Fitting an antibody Fv to a bacterial carrier domain

The site on this bacterial carrier domain-containing protein poses a mixed chemical problem. A helical surface rich in aliphatic and aromatic side chains lies beside loops bearing both acids and bases, so an antibody must cover the greasy part without stranding the charges around it. All structures and binding outcomes here are computed predictions, with no affinity measurements behind them.

Target sequence: MPDSEIEPLLDFIRRRLLKQNGVRVDADTPLFERRLIDSINILYLIGYVEKALGRRLTDDEIVMSNFRSARVIATTFLRG

Starting Fv: VH: QVQLQQSGAELARPGASVKLSCKATGYTSDFHLLQWVKQRPGQGMEWIGAINMAGPGQRYTQKFKGKATLTADKSSSTAFMQLRSLASEDSAVYYCARKTVSGSSDEIGYWGQGTTLTVSS VL: QAVVTQESALTTSPGETVTLTCRSSTGTTEDGGDVNWVQEKPDHLFTGLIGGTNDRTPGVPARFSGSLIGDKAALTITGAQTEDEAIYFCALGIQGHRVFGGGTKLTVL

Computed backbone of the complex, before any changes:
Amino acid sequence: MPDSEIEPLLDFIRRRLLKQNGVRVDADTPLFERRLIDSINILYLIGYVEKALGRRLTDDEIVMSNFRSARVIATTFLRG
Amino acid sequence: QVQLQQSGAELARPGASVKLSCKATGYTSDFHLLQWVKQRPGQGMEWIGAINMAGPGQRYTQKFKGKATLTADKSSSTAFMQLRSLASEDSAVYYCARKTVSGSSDEIGYWGQGTTLTVSS
Amino acid sequence: QAVVTQESALTTSPGETVTLTCRSSTGTTEDGGDVNWVQEKPDHLFTGLIGGTNDRTPGVPARFSGSLIGDKAALTITGAQTEDEAIYFCALGIQGHRVFGGGTKLTVL
Repeated sequence: MPDSEIEPLLDFIRRRLLKQNGVRVDADTPLFERRLIDSINILYLIGYVEKALGRRLTDDEIVMSNFRSARVIATTFLRG
Repeated sequence: QVQLQQSGAELARPGASVKLSCKATGYTSDFHLLQWVKQRPGQGMEWIGAINMAGPGQRYTQKFKGKATLTADKSSSTAFMQLRSLASEDSAVYYCARKTVSGSSDEIGYWGQGTTLTVSS
Repeated sequence: QAVVTQESALTTSPGETVTLTCRSSTGTTEDGGDVNWVQEKPDHLFTGLIGGTNDRTPGVPARFSGSLIGDKAALTITGAQTEDEAIYFCALGIQGHRVFGGGTKLTVL
């Protein structure tokens, strides 16, 4: 696992998606169950991943299972 | 309070393009996502898409890919929607909308007044 | 593609409790989805009422509440007032987009 991709993503999540409830976030924090991602603010993560990849994500790639945690996002999209 | 002020009514011919605007006024939160909605009589409400006004990130409903283009100007707090290749089915009232500054819940608390687009032959 | 169904019309009286429902063809609580409720008053006056299925938007009166009842989302108005006469839309939000229901016209006599 390329941990070097996870920490910048965690920093982004902490700054952009934090809803000022003081929730601590690590690589395995379940983003949907903790309500850090919702039906609209996922656009911040989509934008982050697309910028890192240099391409658009497909609708099939934009699914809950690919965005469940920072580790899953990094493993799925950013490992290479 | 945040207000979303939309551009005035538009009359256009089939095949033309139009660019609608939505300006946020008043203090706004660090939440920068703006959504667009189409309302036609008898057709209900259709979500067009959303854009991050402060960075990368946007999404469209499949029906509107190629029809609508969302852009933003951060310095003026203004979002734009361009509609191309206009046809009669594009005649509608178009709204911009956004979340308020509170909580972890996703909601659509602030709405613009709507822009009426009429496409005539 | 999800189809979101609402009652076309409901009638209530001042002081009564009324419940509007919203059901998705693919499941209202599907992974990543949540429900929003929006009120439309005359002259295209839209106000968001509920987000995240059950959380009131700031400034919305406490008589409005959101919940899940079986396979449906619900908007309950406890002690309806004449000013609550409006059209109410639900929207199912999933993974970066939304689908609106057809709207329920609420009449308060």

Numbering is sequential along each chain. Antibody residues carry VH or VL, and residues without a prefix belong to the target. In the starting model, VH L33 lies across I40, L43 and Y44, VH R59 and VH K65 pair with D59, and VH K99 pairs with D38. Each mutant is made from, and compared with, the incumbent, the best design at that point.

1. VH Q58T gives a large predicted loss. The CDR-H2 glutamine rests against R56, whereas threonine gives up that contact and only grazes L43. A short, β-branched side chain probably cannot reach the target's loop. The starting design remains the incumbent.

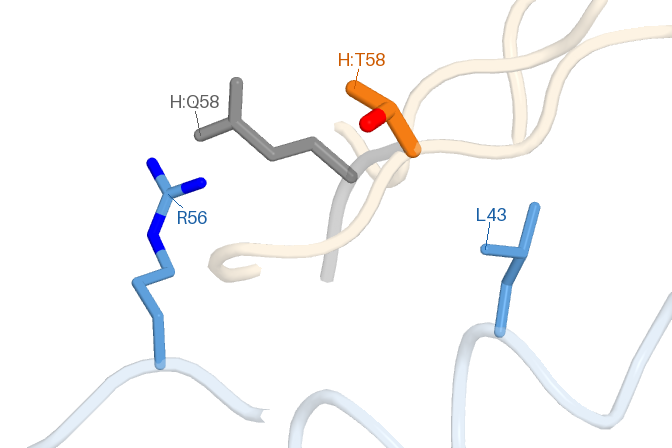
VH Q58T near target L43 and R56, with the old side chain gray, the new one orange and the target's residues blue. In every panel, a dashed line is a polar contact in that particular model; the text follows the consensus of the predictions, so the two can differ.

2. VH L33I leaves predicted binding essentially unchanged. Isoleucine covers I40, L43 and Y44 just as leucine does, suggesting that this CDR-H1 position accepts either aliphatic shape. Elsewhere, VH E107 and VL R98 gain hydrogen bonds to S39 while VL Q95 leaves M64. The incumbent keeps its leucine.

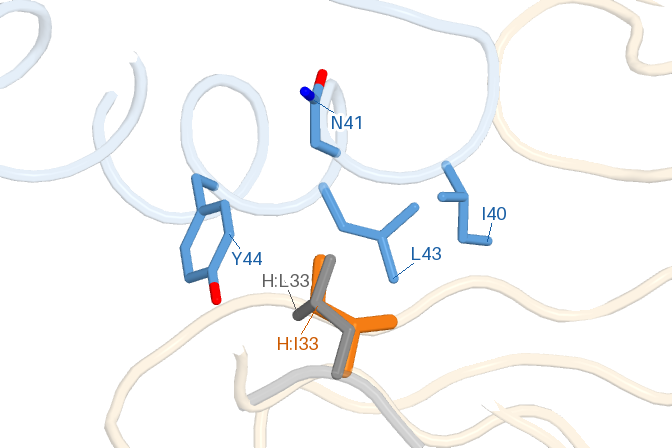
VH L33I with target I40, N41, L43 and Y44.

3. With VL G32D/I94M, the result is a predicted loss. The CDR-L1 glycine skims F32, S39 and M64, and aspartate retains only the brush with M64. In CDR-L3, methionine is as marginal to S39 as isoleucine was, and across the interface VH F31 loses Y44. A carboxylate may be unwelcome beside hydrophobic residues, but the two substitutions cannot be separated. Neither is kept.

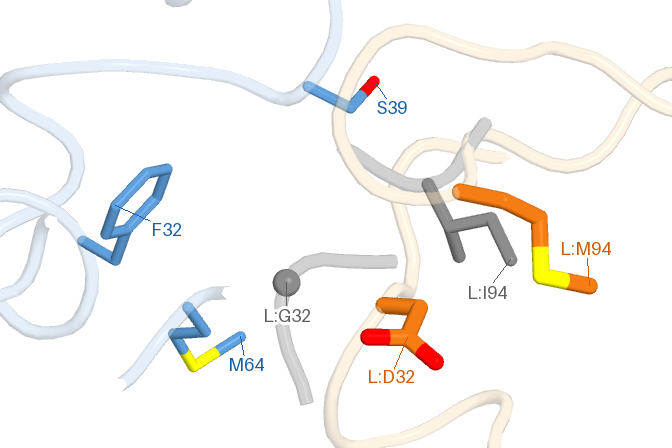
VL G32D/I94M beside target F32, S39 and M64.

4. VH F31Y brings a predicted gain. The CDR-H1 phenylalanine sits against Y44, yet the tyrosine makes only glancing contact with I40 and Y44. Neighbouring VH D30 picks up K19, and VL Q95 loses M64. A hydroxyl may suit a partly exposed ring, but the contacts do not clearly explain the result. This mutant becomes the incumbent.

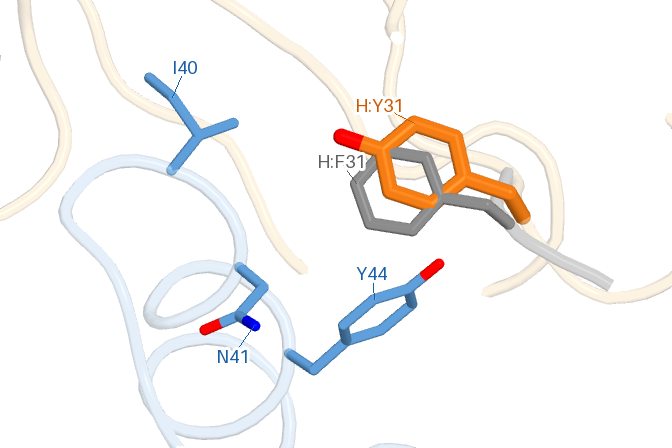
VH F31Y with target I40, N41 and Y44.

5. A large predicted loss follows VL N54Y/G96Q. Beforehand, VL N54 in CDR-L2 has no persistent contact, while VL G96 in CDR-L3 makes a backbone-to-backbone hydrogen bond with S39. The mutant cannot be placed reliably on the target, so there are no new contacts to interpret and no basis for blaming either substitution. The incumbent stands.

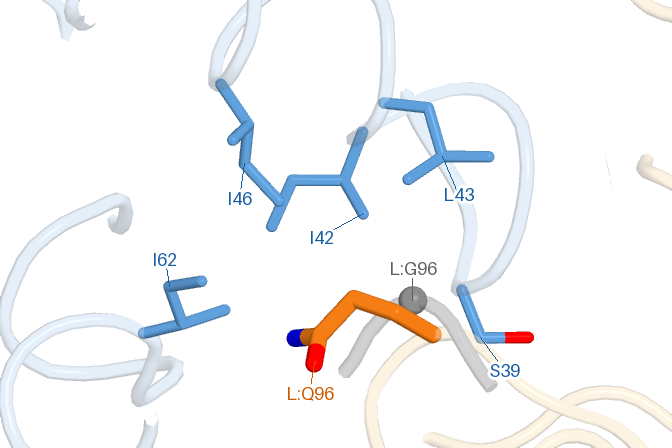
VL G96Q with target S39, I42, L43, I46 and I62.

6. VH Q35E/VL G96F yields a predicted gain. At VH 35 in CDR-H1, glutamate lies against I40 as glutamine did. At VL 96, the backbone hydrogen bond to S39 gives way to a ring nestled among F32, I42, I62, V63 and M64. VH Y31 settles against Y44, VH K99 regains its salt bridge with D38, and VH D106 trades contacts with D38 and S39 for a salt bridge with K19, which VH D30 releases. Filling a hydrophobic patch is the attractive explanation, although the glutamate may also contribute. Both substitutions pass into the new incumbent.

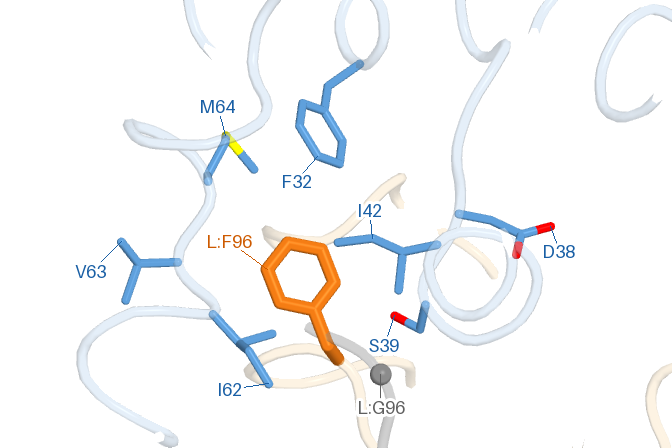
VL G96F among target F32, D38, S39, I42, I62, V63 and M64.

7. VH G57S comes out as a predicted loss. The CDR-H2 glycine just brushes L43 and G47, while serine hydrogen-bonds to the L43 backbone. Further hydrogen bonds form from VH P56 and VH Q58 to R56, and from VL D34 to S39. However, VH P56 leaves G47 and K51, and VH E35 leaves I40. The new polar contacts apparently fail to repay the disturbed packing, and glycine stays.

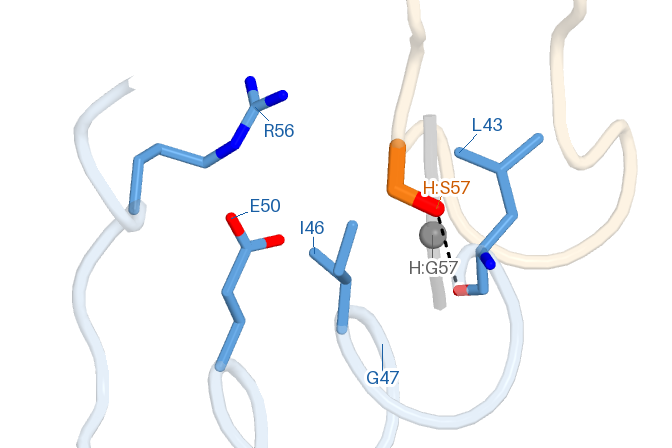
VH G57S near target L43, I46, G47, E50 and R56.

8. For VH N52H/K99N, the predicted loss is large. Histidine preserves the CDR-H2 contact with Y44. In CDR-H3, lysine had paired with D38 and leaned on I40, and the shorter, neutral asparagine hardly reaches D38. The Fv repositions, gaining contacts with R16, Y44 and R35, while VH L33 loses N41, VH E35 loses I40 and VH P56 loses G47. Removing the lysine is a plausible cause, though the histidine cannot be cleared. The pair is discarded.

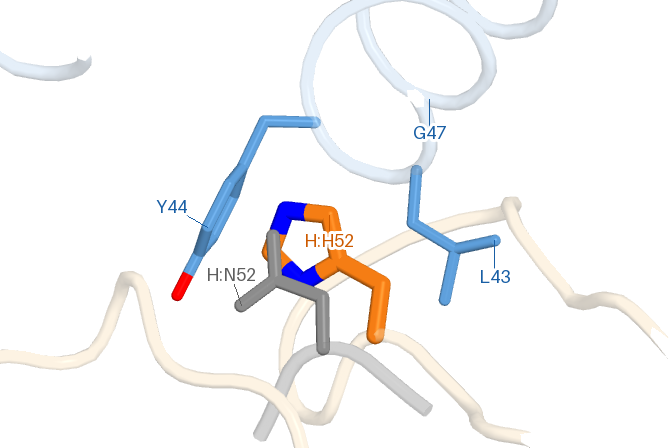
VH N52H with target L43, Y44 and G47.

9. VL R98L also produces a large predicted loss. Both arginine and leucine contact I40 from CDR-L3, so the contacts offer little explanation. Leucine might look the natural partner for an isoleucine, but arginine may supply reach, charge or support for its own loop that leucine cannot. The incumbent is unchanged.

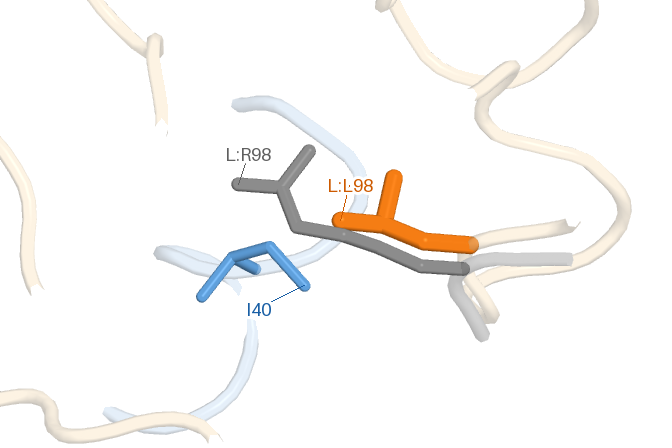
VL R98L beside target I40.

10. VH N52L/VL H97L makes no appreciable predicted difference. Leucine at VH 52 keeps Y44 and adds L43, while leucine at VL 97 gives up the histidine's faint contact with S39. New contacts form with E50, R56 and D38, but the VH H32 hydrogen bond to Y44, the VH L33 contact with N41 and the VH K99 salt bridge all disappear. These changes may cancel, and they hint that this salt bridge is not indispensable. Neither substitution is carried forward.

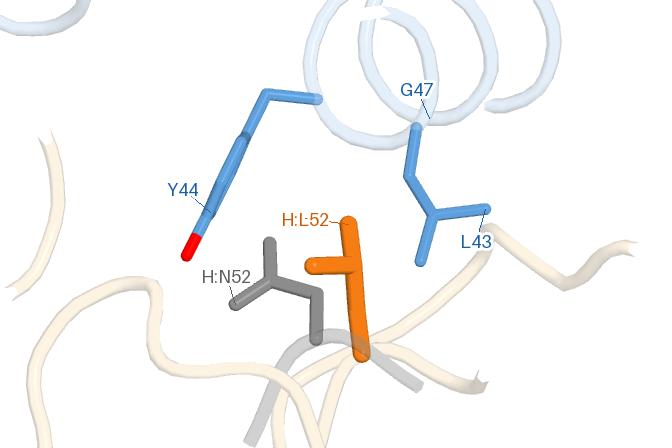
VH N52L with target L43, Y44 and G47.

11. Reversing a charge with VH R59E causes a large predicted loss. The CDR-H2 arginine forms a salt bridge with D59 and lies against I62. Glutamate does neither and contacts L43 instead, as the Fv moves and loses contacts with N41, I40 and K51. VL D34 picks up D38. Repulsion from D59 probably compounds the missing salt bridge, and the incumbent keeps arginine.

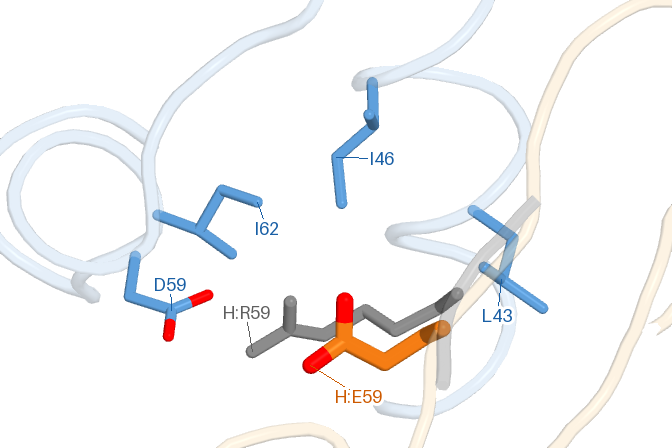
VH R59E with target L43, I46, D59 and I62.

12. VH Q58T/VL F96P registers a large predicted loss. It replaces both the glutamine against R56 and the ring in the hydrophobic patch, and no dependable model of the complex emerges. Proline could distort CDR-L3, but VH Q58T was already very costly alone in mutant 1, so this says little about proline itself. The incumbent holds.

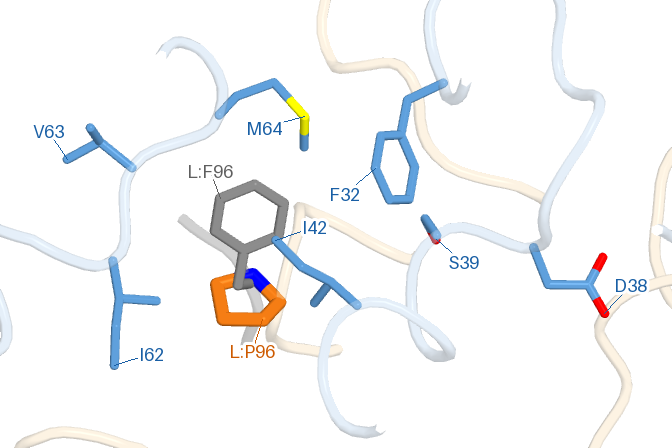
VL F96P with target F32, D38, S39, I42, I62, V63 and M64.

13. The outcome for VL D31L/F96H is a large predicted loss. The hydrogen bond that VL D31 makes to S39 through backbone vanishes, and leucine finds no lasting partner. Histidine retains only I62 from the phenylalanine's patch. VL D34 gains hydrogen bonds to S39, and VH D106 exchanges K19 for D38. A smaller, polar ring seems a poor match for the hydrophobic surface, although the CDR-L1 change may share the cost. Both are dropped.

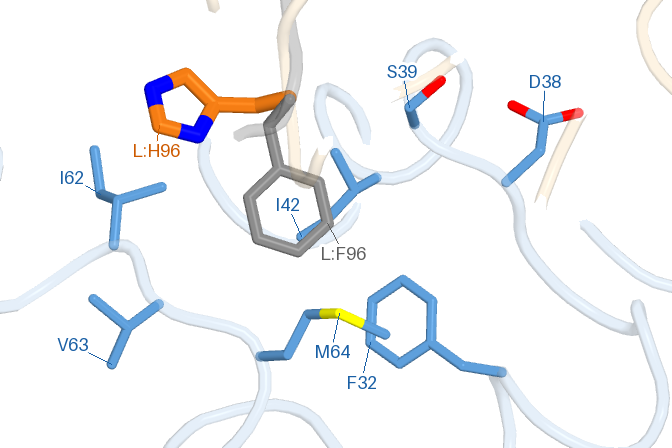
VL F96H with target F32, D38, S39, I42, I62, V63 and M64.

14. VH T100P/VL F96G leads to a predicted loss. The CDR-H3 threonine has no regular partner, and proline only grazes N41. Glycine at VL 96 leaves just light contacts with S39, I40, I42 and M64. The Fv reseats, picking up R16, L17 and a hydrogen bond to Y44 while shedding VH contacts with N41, I40 and K51. Since VH E35 is still present, the result fits a real role for the phenylalanine, but the proline prevents a clean test. The incumbent remains.

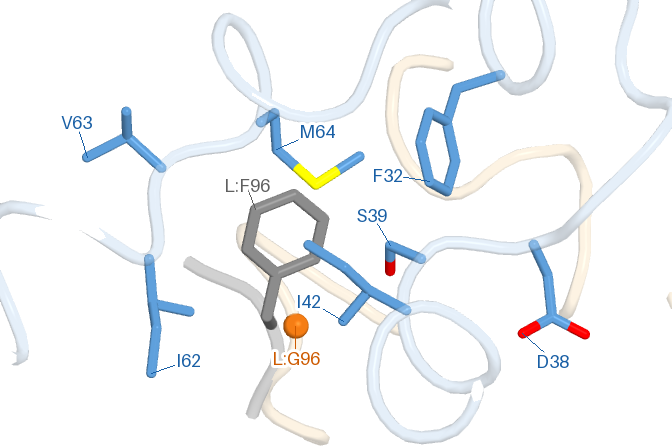
VL F96G with target F32, D38, S39, I42, I62, V63 and M64.

15. VH A50M incurs a large predicted loss. The CDR-H2 alanine scarcely meets L43, and methionine contacts both I40 and L43. In exchange, framework residue VH W47 loses I40, and VH P56 loses G47 and K51. The longer side chain probably wedges the surfaces apart, so alanine stays.

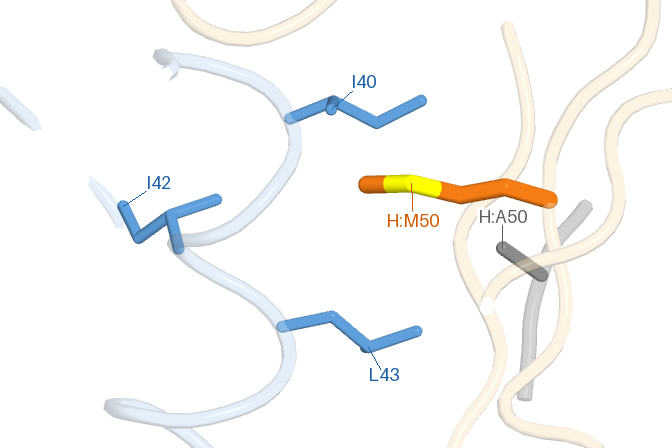
VH A50M against target I40, I42 and L43.

16. VH A50F likewise gives a large predicted loss. The ring reaches I40 and L43, but VH L33 loses N41, VH E35 loses I40 and VH P56 loses G47. A flexible and a rigid hydrophobe both gain local contact at their neighbours' expense, which suggests there is little spare room here. This mutant is set aside too.

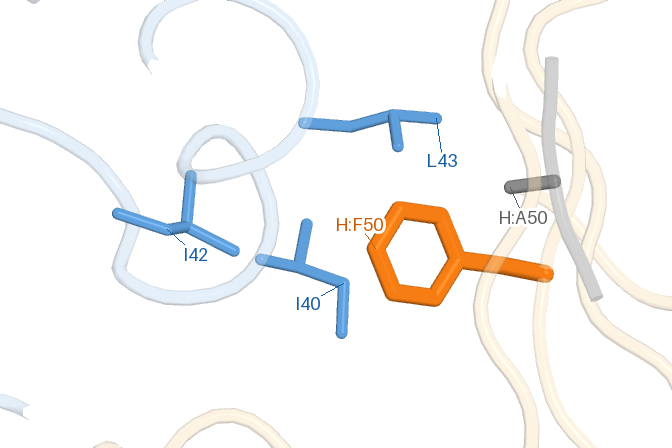
VH A50F against target I40, I42 and L43.

17. VL R98N results in a predicted loss. Asparagine fails to hold the arginine's contact with I40. VH Y31 gains F12 and R16 and VH L33 gains a backbone hydrogen bond to Y44, while VH contacts with N41, I40 and K51 lapse. Leucine kept I40 in mutant 9 and fared worse still, so that contact alone cannot explain the preference. Arginine's length and charge may both matter, and it is retained.

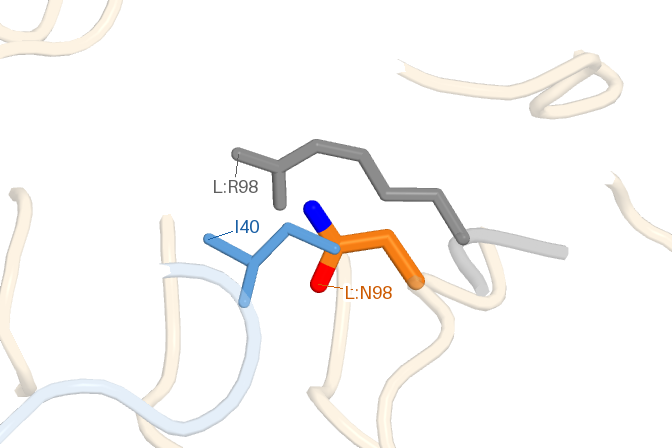
VL R98N beside target I40.

The best design overall is mutant 6, which carries VH F31Y/Q35E and VL G96F. It shows a large predicted gain over the start, and its interface is modelled with confidence.

Final Fv: VH: QVQLQQSGAELARPGASVKLSCKATGYTSDYHLLEWVKQRPGQGMEWIGAINMAGPGQRYTQKFKGKATLTADKSSSTAFMQLRSLASEDSAVYYCARKTVSGSSDEIGYWGQGTTLTVSS VL: QAVVTQESALTTSPGETVTLTCRSSTGTTEDGGDVNWVQEKPDHLFTGLIGGTNDRTPGVPARFSGSLIGDKAALTITGAQTEDEAIYFCALGIQFHRVFGGGTKLTVL

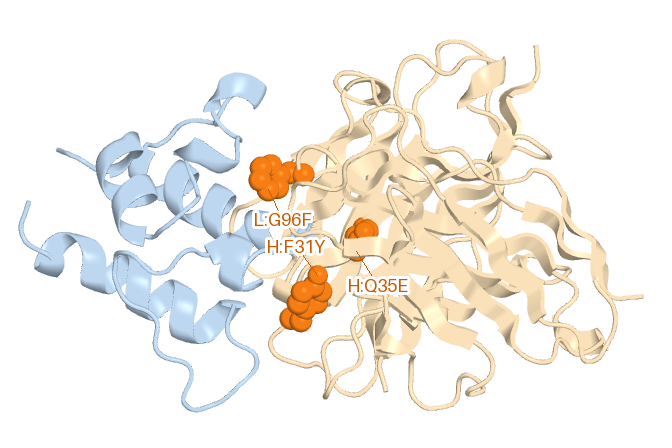
The whole final complex, with the target pale blue, the Fv pale orange and the side chains that differ from the start as orange spheres.

The predictions favor a binder that covers two hydrophobic areas. On the helical face around I40, L43 and Y44, they favor leucine or isoleucine at VH 33 and tyrosine at VH 31, with VH E35, VH W47 and VL R98 gathered around I40 and VH P56 against G47 and K51. For the patch formed by F32, I42, I62, V63 and M64, they point to phenylalanine at VL 96, though neither it nor VH E35 was tested alone.

Around these areas, the models favor long polar side chains: arginine at VH 59 facing D59, glutamine at VH 58 reaching R56, and arginine at VL 98. Salt bridges from VH K65 to D59, VH K99 to D38 and VH D106 to K19 complete the rim, with their individual worth unresolved. The predictions argue against bulk at VH 50, serine in place of glycine at VH 57, an acid at VH 59, and the shorter side chains tried at VH 58 and VL 98. On this target, they favor preserving the existing packing over adding a contact that displaces it.